# Tuning a minibinder against isopentenyl-diphosphate Delta-isomerase

The target is isopentenyl-diphosphate Delta-isomerase from Brevibacterium linens.

Target sequence: MEMVVLVDHAGDPIGVQSKADVHGQSTPRHLAFSCHVVDEQGRLLVTRRALKKRTWPGVWTNSFCGHPAPGETLEDAVSRRAEFELGLSIDHITCAIPNFSYVARDASGIEENEHCPVFIARAVSSLTPNPAEVAEAQWTSSSELKSAIDAAPWAFSPWLVEHFTELQPLIAEHIVEAEDDD

Starting minibinder sequence: MSKNNKGLSKKEQLKQMTEAQFYKMLAGATLKDFLKLAIKAGKFLTKPKPTKKDWDDLIALAESVPLKGYDKEREEFIKLLKQYYEVAKNN

Predicted complex (target, then binder):
Amino acid sequence: MEMVVLVDHAGDPIGVQSKADVHGQSTPRHLAFSCHVVDEQGRLLVTRRALKKRTWPGVWTNSFCGHPAPGETLEDAVSRRAEFELGLSIDHITCAIPNFSYVARDASGIEENEHCPVFIARAVSSLTPNPAEVAEAQWTSSSELKSAIDAAPWAFSPWLVEHFTELQPLIAEHIVEAEDDD
Amino acid sequence: MSKNNKGLSKKEQLKQMTEAQFYKMLAGATLKDFLKLAIKAGKFLTKPKPTKKDWDDLIALAESVPLKGYDKEREEFIKLLKQYYEVAKNN
């Protein structure tokens, strides 16, 4: 049974709950992450959520998201979900926006309520999207994505819309820092 | 009557319905086609008084997107968009 970590407003752990039971009309705040994967050219991997996903089915969003298990570090959860959702190996996993949190309701009425640090990571393999999680994956420029989000925020996941303006300049910093570490 | 139980005007209700139908229509679209239509539809839906040229350009793009097996979703999107346009152009 998959468990999630309940958190207080500051993102500090206060308990655990089954993932199957946590989401509803009024969802308790729990720990998650979002990750943006970059390539060596500075392109972003964007993905479309599988049509069978319970929330935001078929919606274009950042590369992948996930929930750390109790006792799992965020970095380990990011690596695990990159492999599970995309068959993807990553390095230079960096927590770019450590204090991002959001509440949003999808069209079916299900609420998400997450403390959701935003990561940037570098792809170091090709990808094999898991069709249960990802309907499609594409590399795109950050400027084209920003323009689309600004013009049609309703067409993207709400957490991507909320965090992308802050994230975009941090992508360039990540690429330089990753190259220097190589 | 311009409002419902949610406090939304008819224009806002149609906008929200059109946005929801957008996702269903583009279930099979490539990312490039998705982004092109999202930009044009988003600009149209936020413009206070869209023109006939705005309408013609958006419809031409919406009809040109290759959607295998999603013709019903396209028809519903265009139907809702037309209802929105009739309200928005007369506002």

Every structure here is predicted, and every effect on binding is judged from those models rather than measured.

## 1. L31Y

The first parent is the starting design. L31Y replaces Leu31 in the binder's second helix, which rests against the target's Val46, Trp60, Gln138 and Thr140. The variant's predicted binding parallels that of the parent, so leucine stays. Tyr31 keeps these partners except for Thr140. The site seems to have room for an aromatic ring without rewarding the extra bulk.

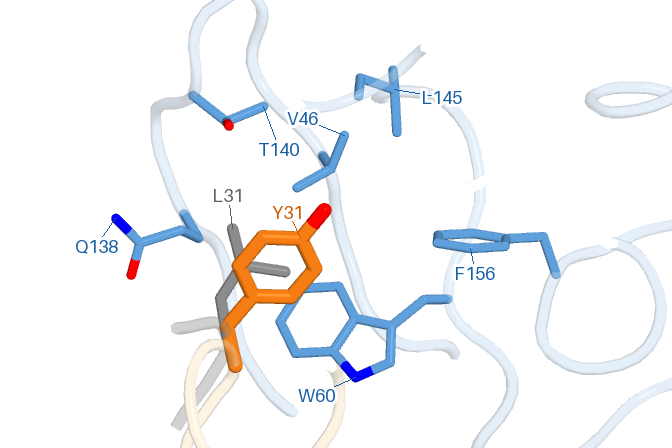
L31Y, with the old side chain gray, the new one orange and target residues, including Val46, Trp60, Gln138 and Thr140, blue. Dashes in these pictures mark polar contacts in a single prediction; some don't hold up in repeat predictions, and the text doesn't count them.

## 2. E19Y

E19Y puts tyrosine in place of Glu19, a first-helix residue lying against the target's Trp154. Versus the parent, the variant is probably the weaker binder, and it is set aside. The model cannot place it reliably, so its contacts are unknown. Aromatic rings can stack on tryptophan, but proximity alone does not ensure a suitable geometry.

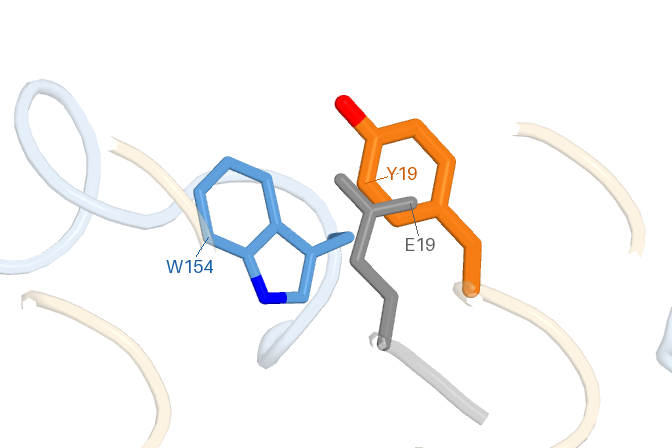
E19Y beside the target's Trp154.

## 3. L35F

L35F enlarges Leu35, which reaches from the second helix to the target's Glu144, Ala148 and Phe156. Assessed against the parent, the variant's modelled binding is judged about equivalent, and leucine remains. Phe35 holds the same partners and adds the target's Thr140 and Leu145. Touching more residues need not improve an interface, and leucine may already cover the useful nonpolar surface.

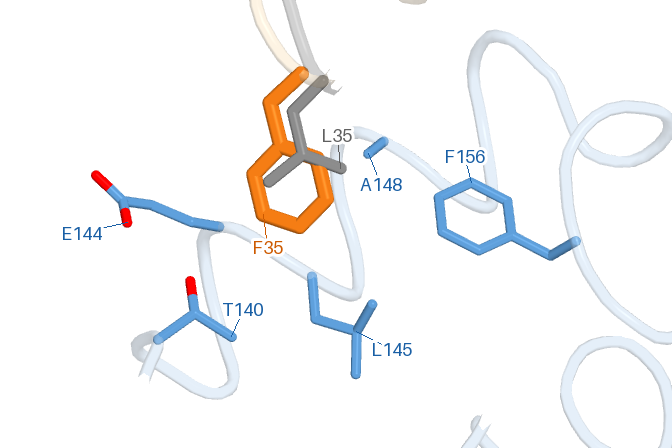
L35F among the target's Thr140, Glu144, Leu145, Ala148 and Phe156.

## 4. L45F

L45F changes Leu45, a second-helix residue that only grazes the target's Trp154. Owing to this change, the complex is predicted to weaken, so the parent stands. No dependable bound arrangement emerges for the variant. A rigid ring may fit here less easily than leucine, though there are no contacts to confirm it.

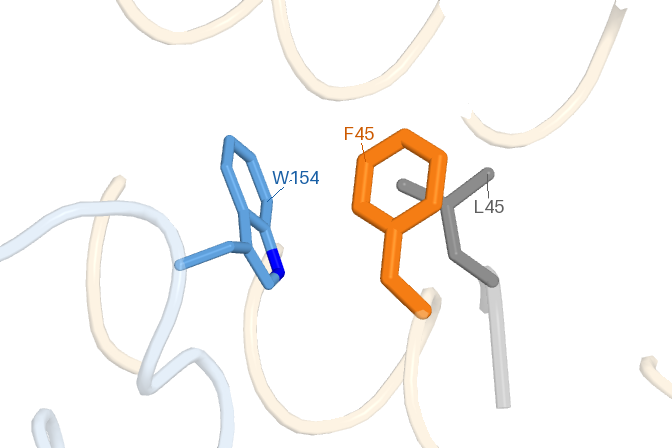
L45F near the target's Trp154, with the variant laid onto the parent's pose.

## 5. F34S

F34S substitutes serine for Phe34, whose ring extends from the second helix to the target's Trp60, Ala155 and Phe156. The modelled complex bearing F34S is likely looser than the parent's, and the change is dropped. The variant's position on the target is uncertain. Small, polar serine presumably leaves bare a hydrophobic patch that the ring covers.

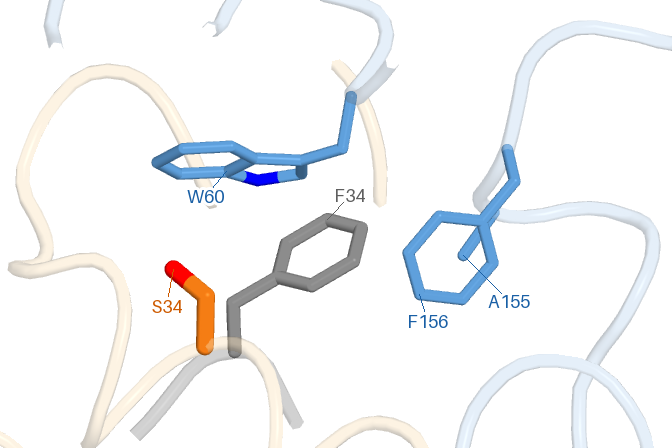
F34S facing the target's Trp60, Ala155 and Phe156.

## 6. A27L

A27L extends Ala27 in the first helix, which touches the target's Leu51 and makes a backbone hydrogen bond to its Arg48. The change is expected to strengthen the complex, and the variant becomes the parent. Leu27 preserves both interactions and also leans against Arg48. The long arginine side chain has a nonpolar stem, so leucine probably buries more surface while leaving the hydrogen bond intact.

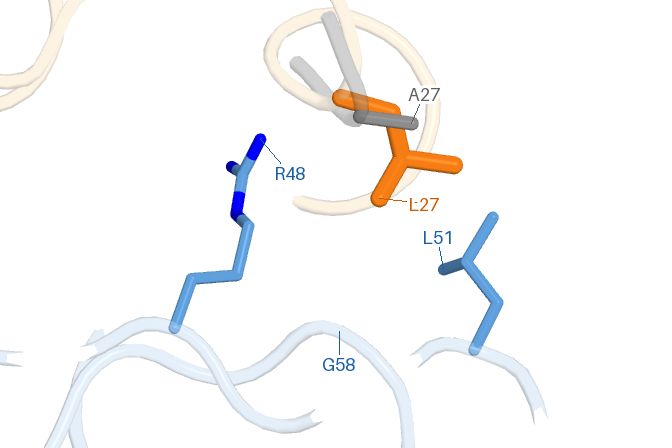
A27L with the target's Arg48, Leu51 and Gly58.

## 7. F34I

F34I exchanges the binder's Phe34, the partner of the target's Trp60, Ala155 and Phe156, for isoleucine. In predicted binding, the variant underperforms the parent by a wide margin, so phenylalanine stays. The model gives no trustworthy placement. Since both serine and isoleucine fall short, hydrophobicity alone seems insufficient, and the reach and flat face of the ring probably matter.

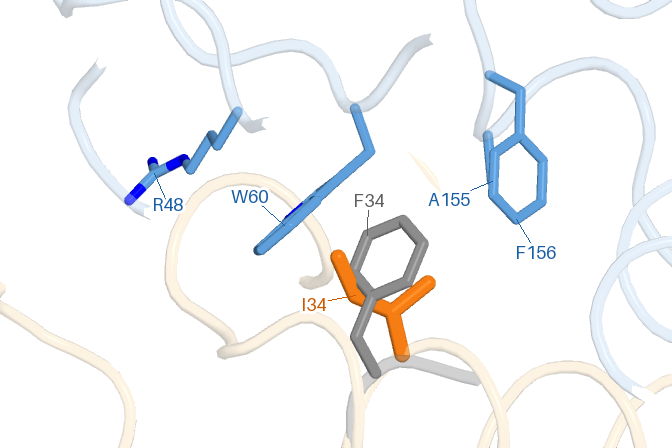
F34I with the target's Arg48, Trp60, Ala155 and Phe156.

## 8. L26M

L26M swaps methionine for Leu26, a first-helix residue whose backbone forms a hydrogen bond with the target's Arg48. Versus the parent, the variant is predicted to be a far stronger binder, and L26M+A27L is carried forward. In this model Met26 only brushes Arg48, so its contacts do not explain the gain. A flexible, unbranched side chain might help the helix settle against the rest of the binder.

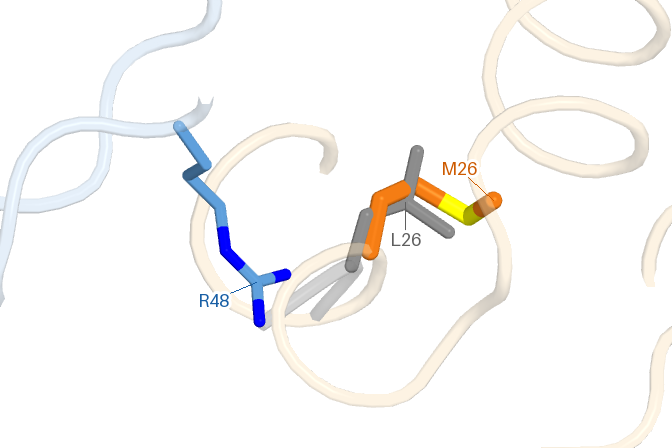
L26M beside the target's Arg48.

## 9. P66K

P66K places lysine at Pro66, in a binder loop with no consistent contact with the target. Compared with the parent, the variant's computed binding is judged worse, and proline is retained. Lys66 finds no lasting partner on the target either, suggesting an indirect effect. Proline restricts backbone motion and may help hold the binder in shape.

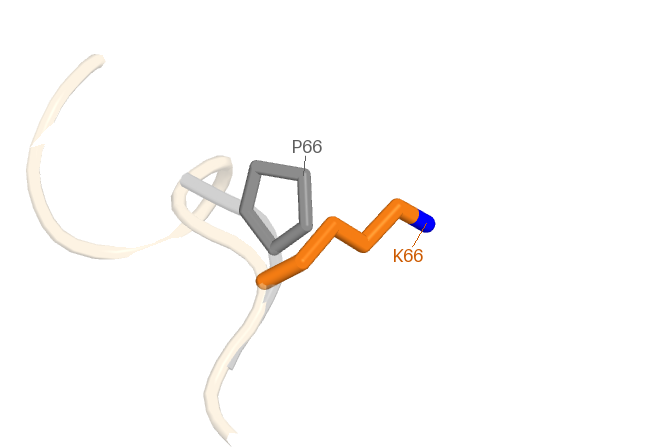
P66K, with no target residue near enough to be drawn.

## 10. A29D

A29D introduces a negative charge at Ala29, in the loop between the binder's first two helices, where it lightly touches the target's Arg48 and Glu136. Owing to A29D, the predicted complex weakens sharply, and the change is discarded. Asp29 keeps only a faint contact with Glu136. Repulsion between the two acids could contribute, as could a simple lack of room in the turn.

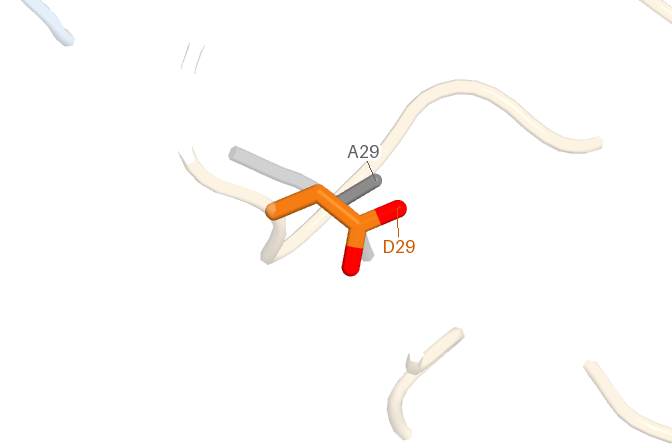
A29D, with no target residue within drawing range.

## 11. Y23Q

Y23Q replaces Tyr23 in the first helix, which in the current parent lies against the target's Val59. The modelled complex bearing Y23Q is likely tighter, making Y23Q+L26M+A27L the parent. Gln23 gives up Val59, touches the target's Ala155 and forms hydrogen bonds to the backbone of Trp154 and Ala155. Its amide can both donate and accept hydrogen bonds, which probably suits this stretch of target backbone better than a bulky ring does.

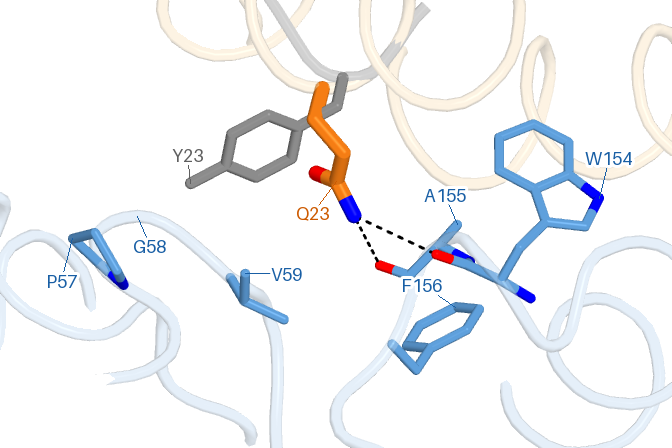
Y23Q among target residues including Val59, Trp154 and Ala155.

## 12. V65I

V65I adds a carbon to Val65, a binder loop residue with no regular partner on the target. The change is expected to leave the complex essentially unchanged, and it is not adopted. Ile65 likewise makes no persistent contact. A conservative swap outside the interface probably alters little that the target encounters.

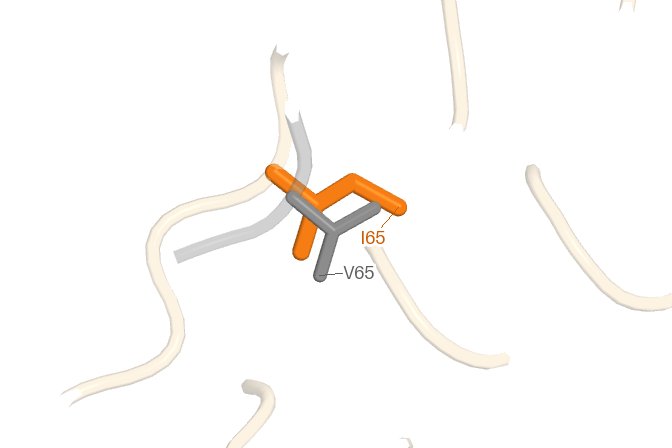
V65I, with no target residue close enough to show.

## 13. F22Y

F22Y adds a hydroxyl to Phe22, a first-helix residue resting on the target's Trp154. The variant's predicted binding falls far below the parent's, so phenylalanine is kept. Tyr22 still meets Trp154, and the contacts alone do not account for the loss. One possibility is that the hydroxyl becomes buried without a hydrogen-bonding partner to replace water.

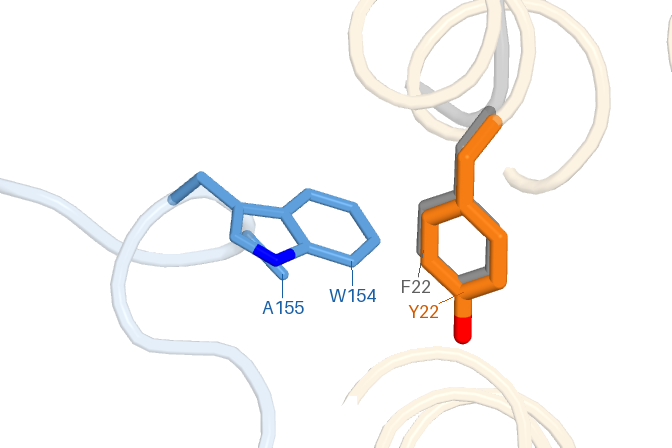
F22Y next to the target's Trp154 and Ala155.

## 14. A29Q

A29Q puts neutral glutamine at the binder's Ala29, the loop residue skimming the target's Arg48 and Glu136. Versus the parent, the variant is expected to be a much weaker binder, and alanine remains. Gln29, like aspartate, retains only a glancing contact with Glu136. Charge cannot explain both results, so limited space or the turn's conformational preferences are a likelier shared cause.

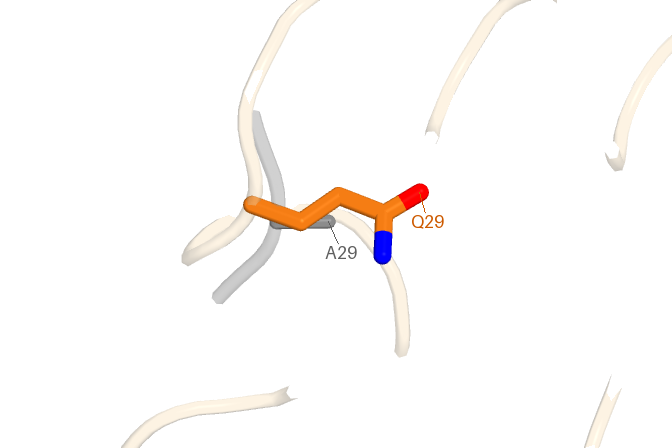
A29Q, with no target residue near enough to appear.

## 15. A38P

A38P brings proline into the second helix at Ala38, which makes slight contact with the target's Ala152 and Ala155. Weighed against the parent, the variant's modelled binding is judged far worse, and it is dropped. Pro38 presses on Ala155, but the binder's Gln23 loses its hydrogen bond and packing with that residue, and Leu31 parts from the target's Val46. Proline lacks the amide hydrogen a helix relies on, so it probably causes a distortion that spreads across the interface.

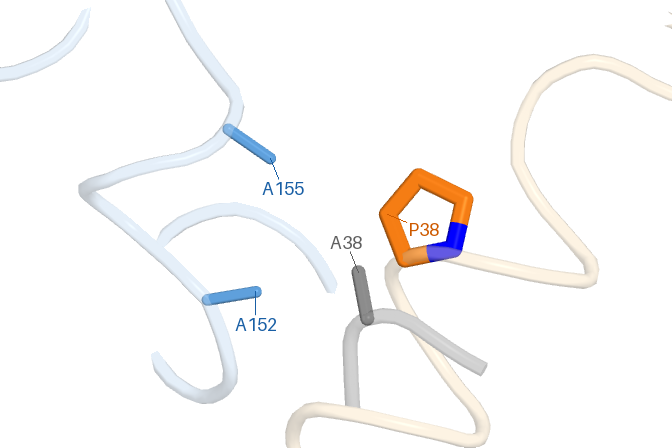
A38P opposite the target's Ala152 and Ala155.

## 16. E19F

E19F replaces the first helix's Glu19, which in this parent both touches the target's Trp154 and forms a hydrogen bond with it. Owing to E19F, the complex is predicted to weaken greatly, so glutamate stays. Phe19 still touches Trp154 but loses the bond. The binder's Gln23 also loses its bond and packing with the target's Ala155, and Leu27 its backbone bond to the target's Arg48. Together with E19Y, this suggests that a ring here displaces a useful polar interaction and unsettles the helix.

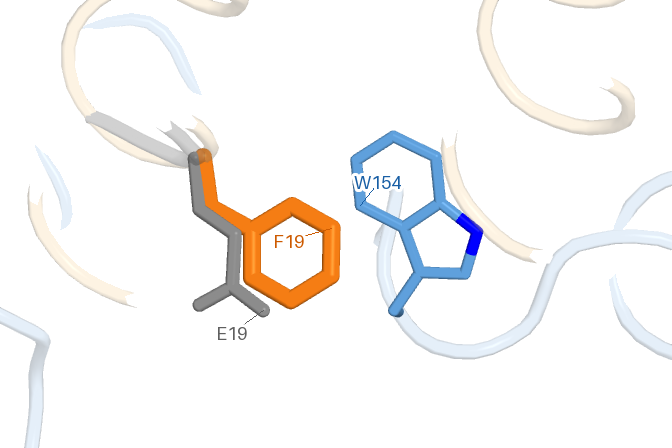
E19F beside the target's Trp154, with the parent laid onto the variant's pose.

## The final design and what the target wants

The best design is Y23Q+L26M+A27L. Its interface is modelled with confidence, and its predicted binding is far better than that of the starting design.

Final sequence: MSKNNKGLSKKEQLKQMTEAQFQKMMLGATLKDFLKLAIKAGKFLTKPKPTKKDWDDLIALAESVPLKGYDKEREEFIKLLKQYYEVAKNN

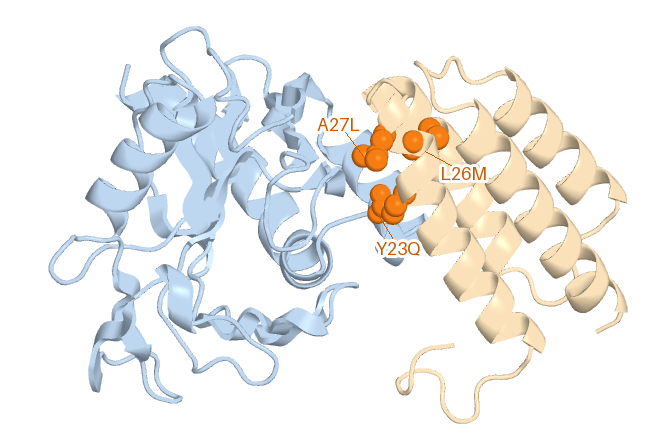
The whole final complex, with the target pale blue, the binder pale orange and the side chains of Y23Q+L26M+A27L as orange spheres.

On the binder's first helix, the predictions favor mixed chemistry around the target's Trp154 and Ala155: Glu19 for a hydrogen bond, Phe22 for a ring without a hydroxyl, and Gln23 for bonds to the target's backbone. Near the target's Arg48 they favor Met26 and Leu27. Both bond to it through their backbones in the final model, and Leu27 also covers the target's Leu51 and Gly58.

On the second helix, they favor a hydrophobic face with aromatic Phe34 against the target's Trp60, Ala155 and Phe156. Leucine suffices at binder positions 31 and 35 and is preferred to phenylalanine at 45. The binder's Ile39 and Lys43 extend this face to the target's Ala151, though neither is varied here.

The predictions disfavor aromatic rings at binder position 19, smaller replacements for Phe34, larger polar residues at Ala29 and proline at helical position 38. They also favor keeping Pro66 in its loop, a reminder that a residue can matter without steadily touching the target.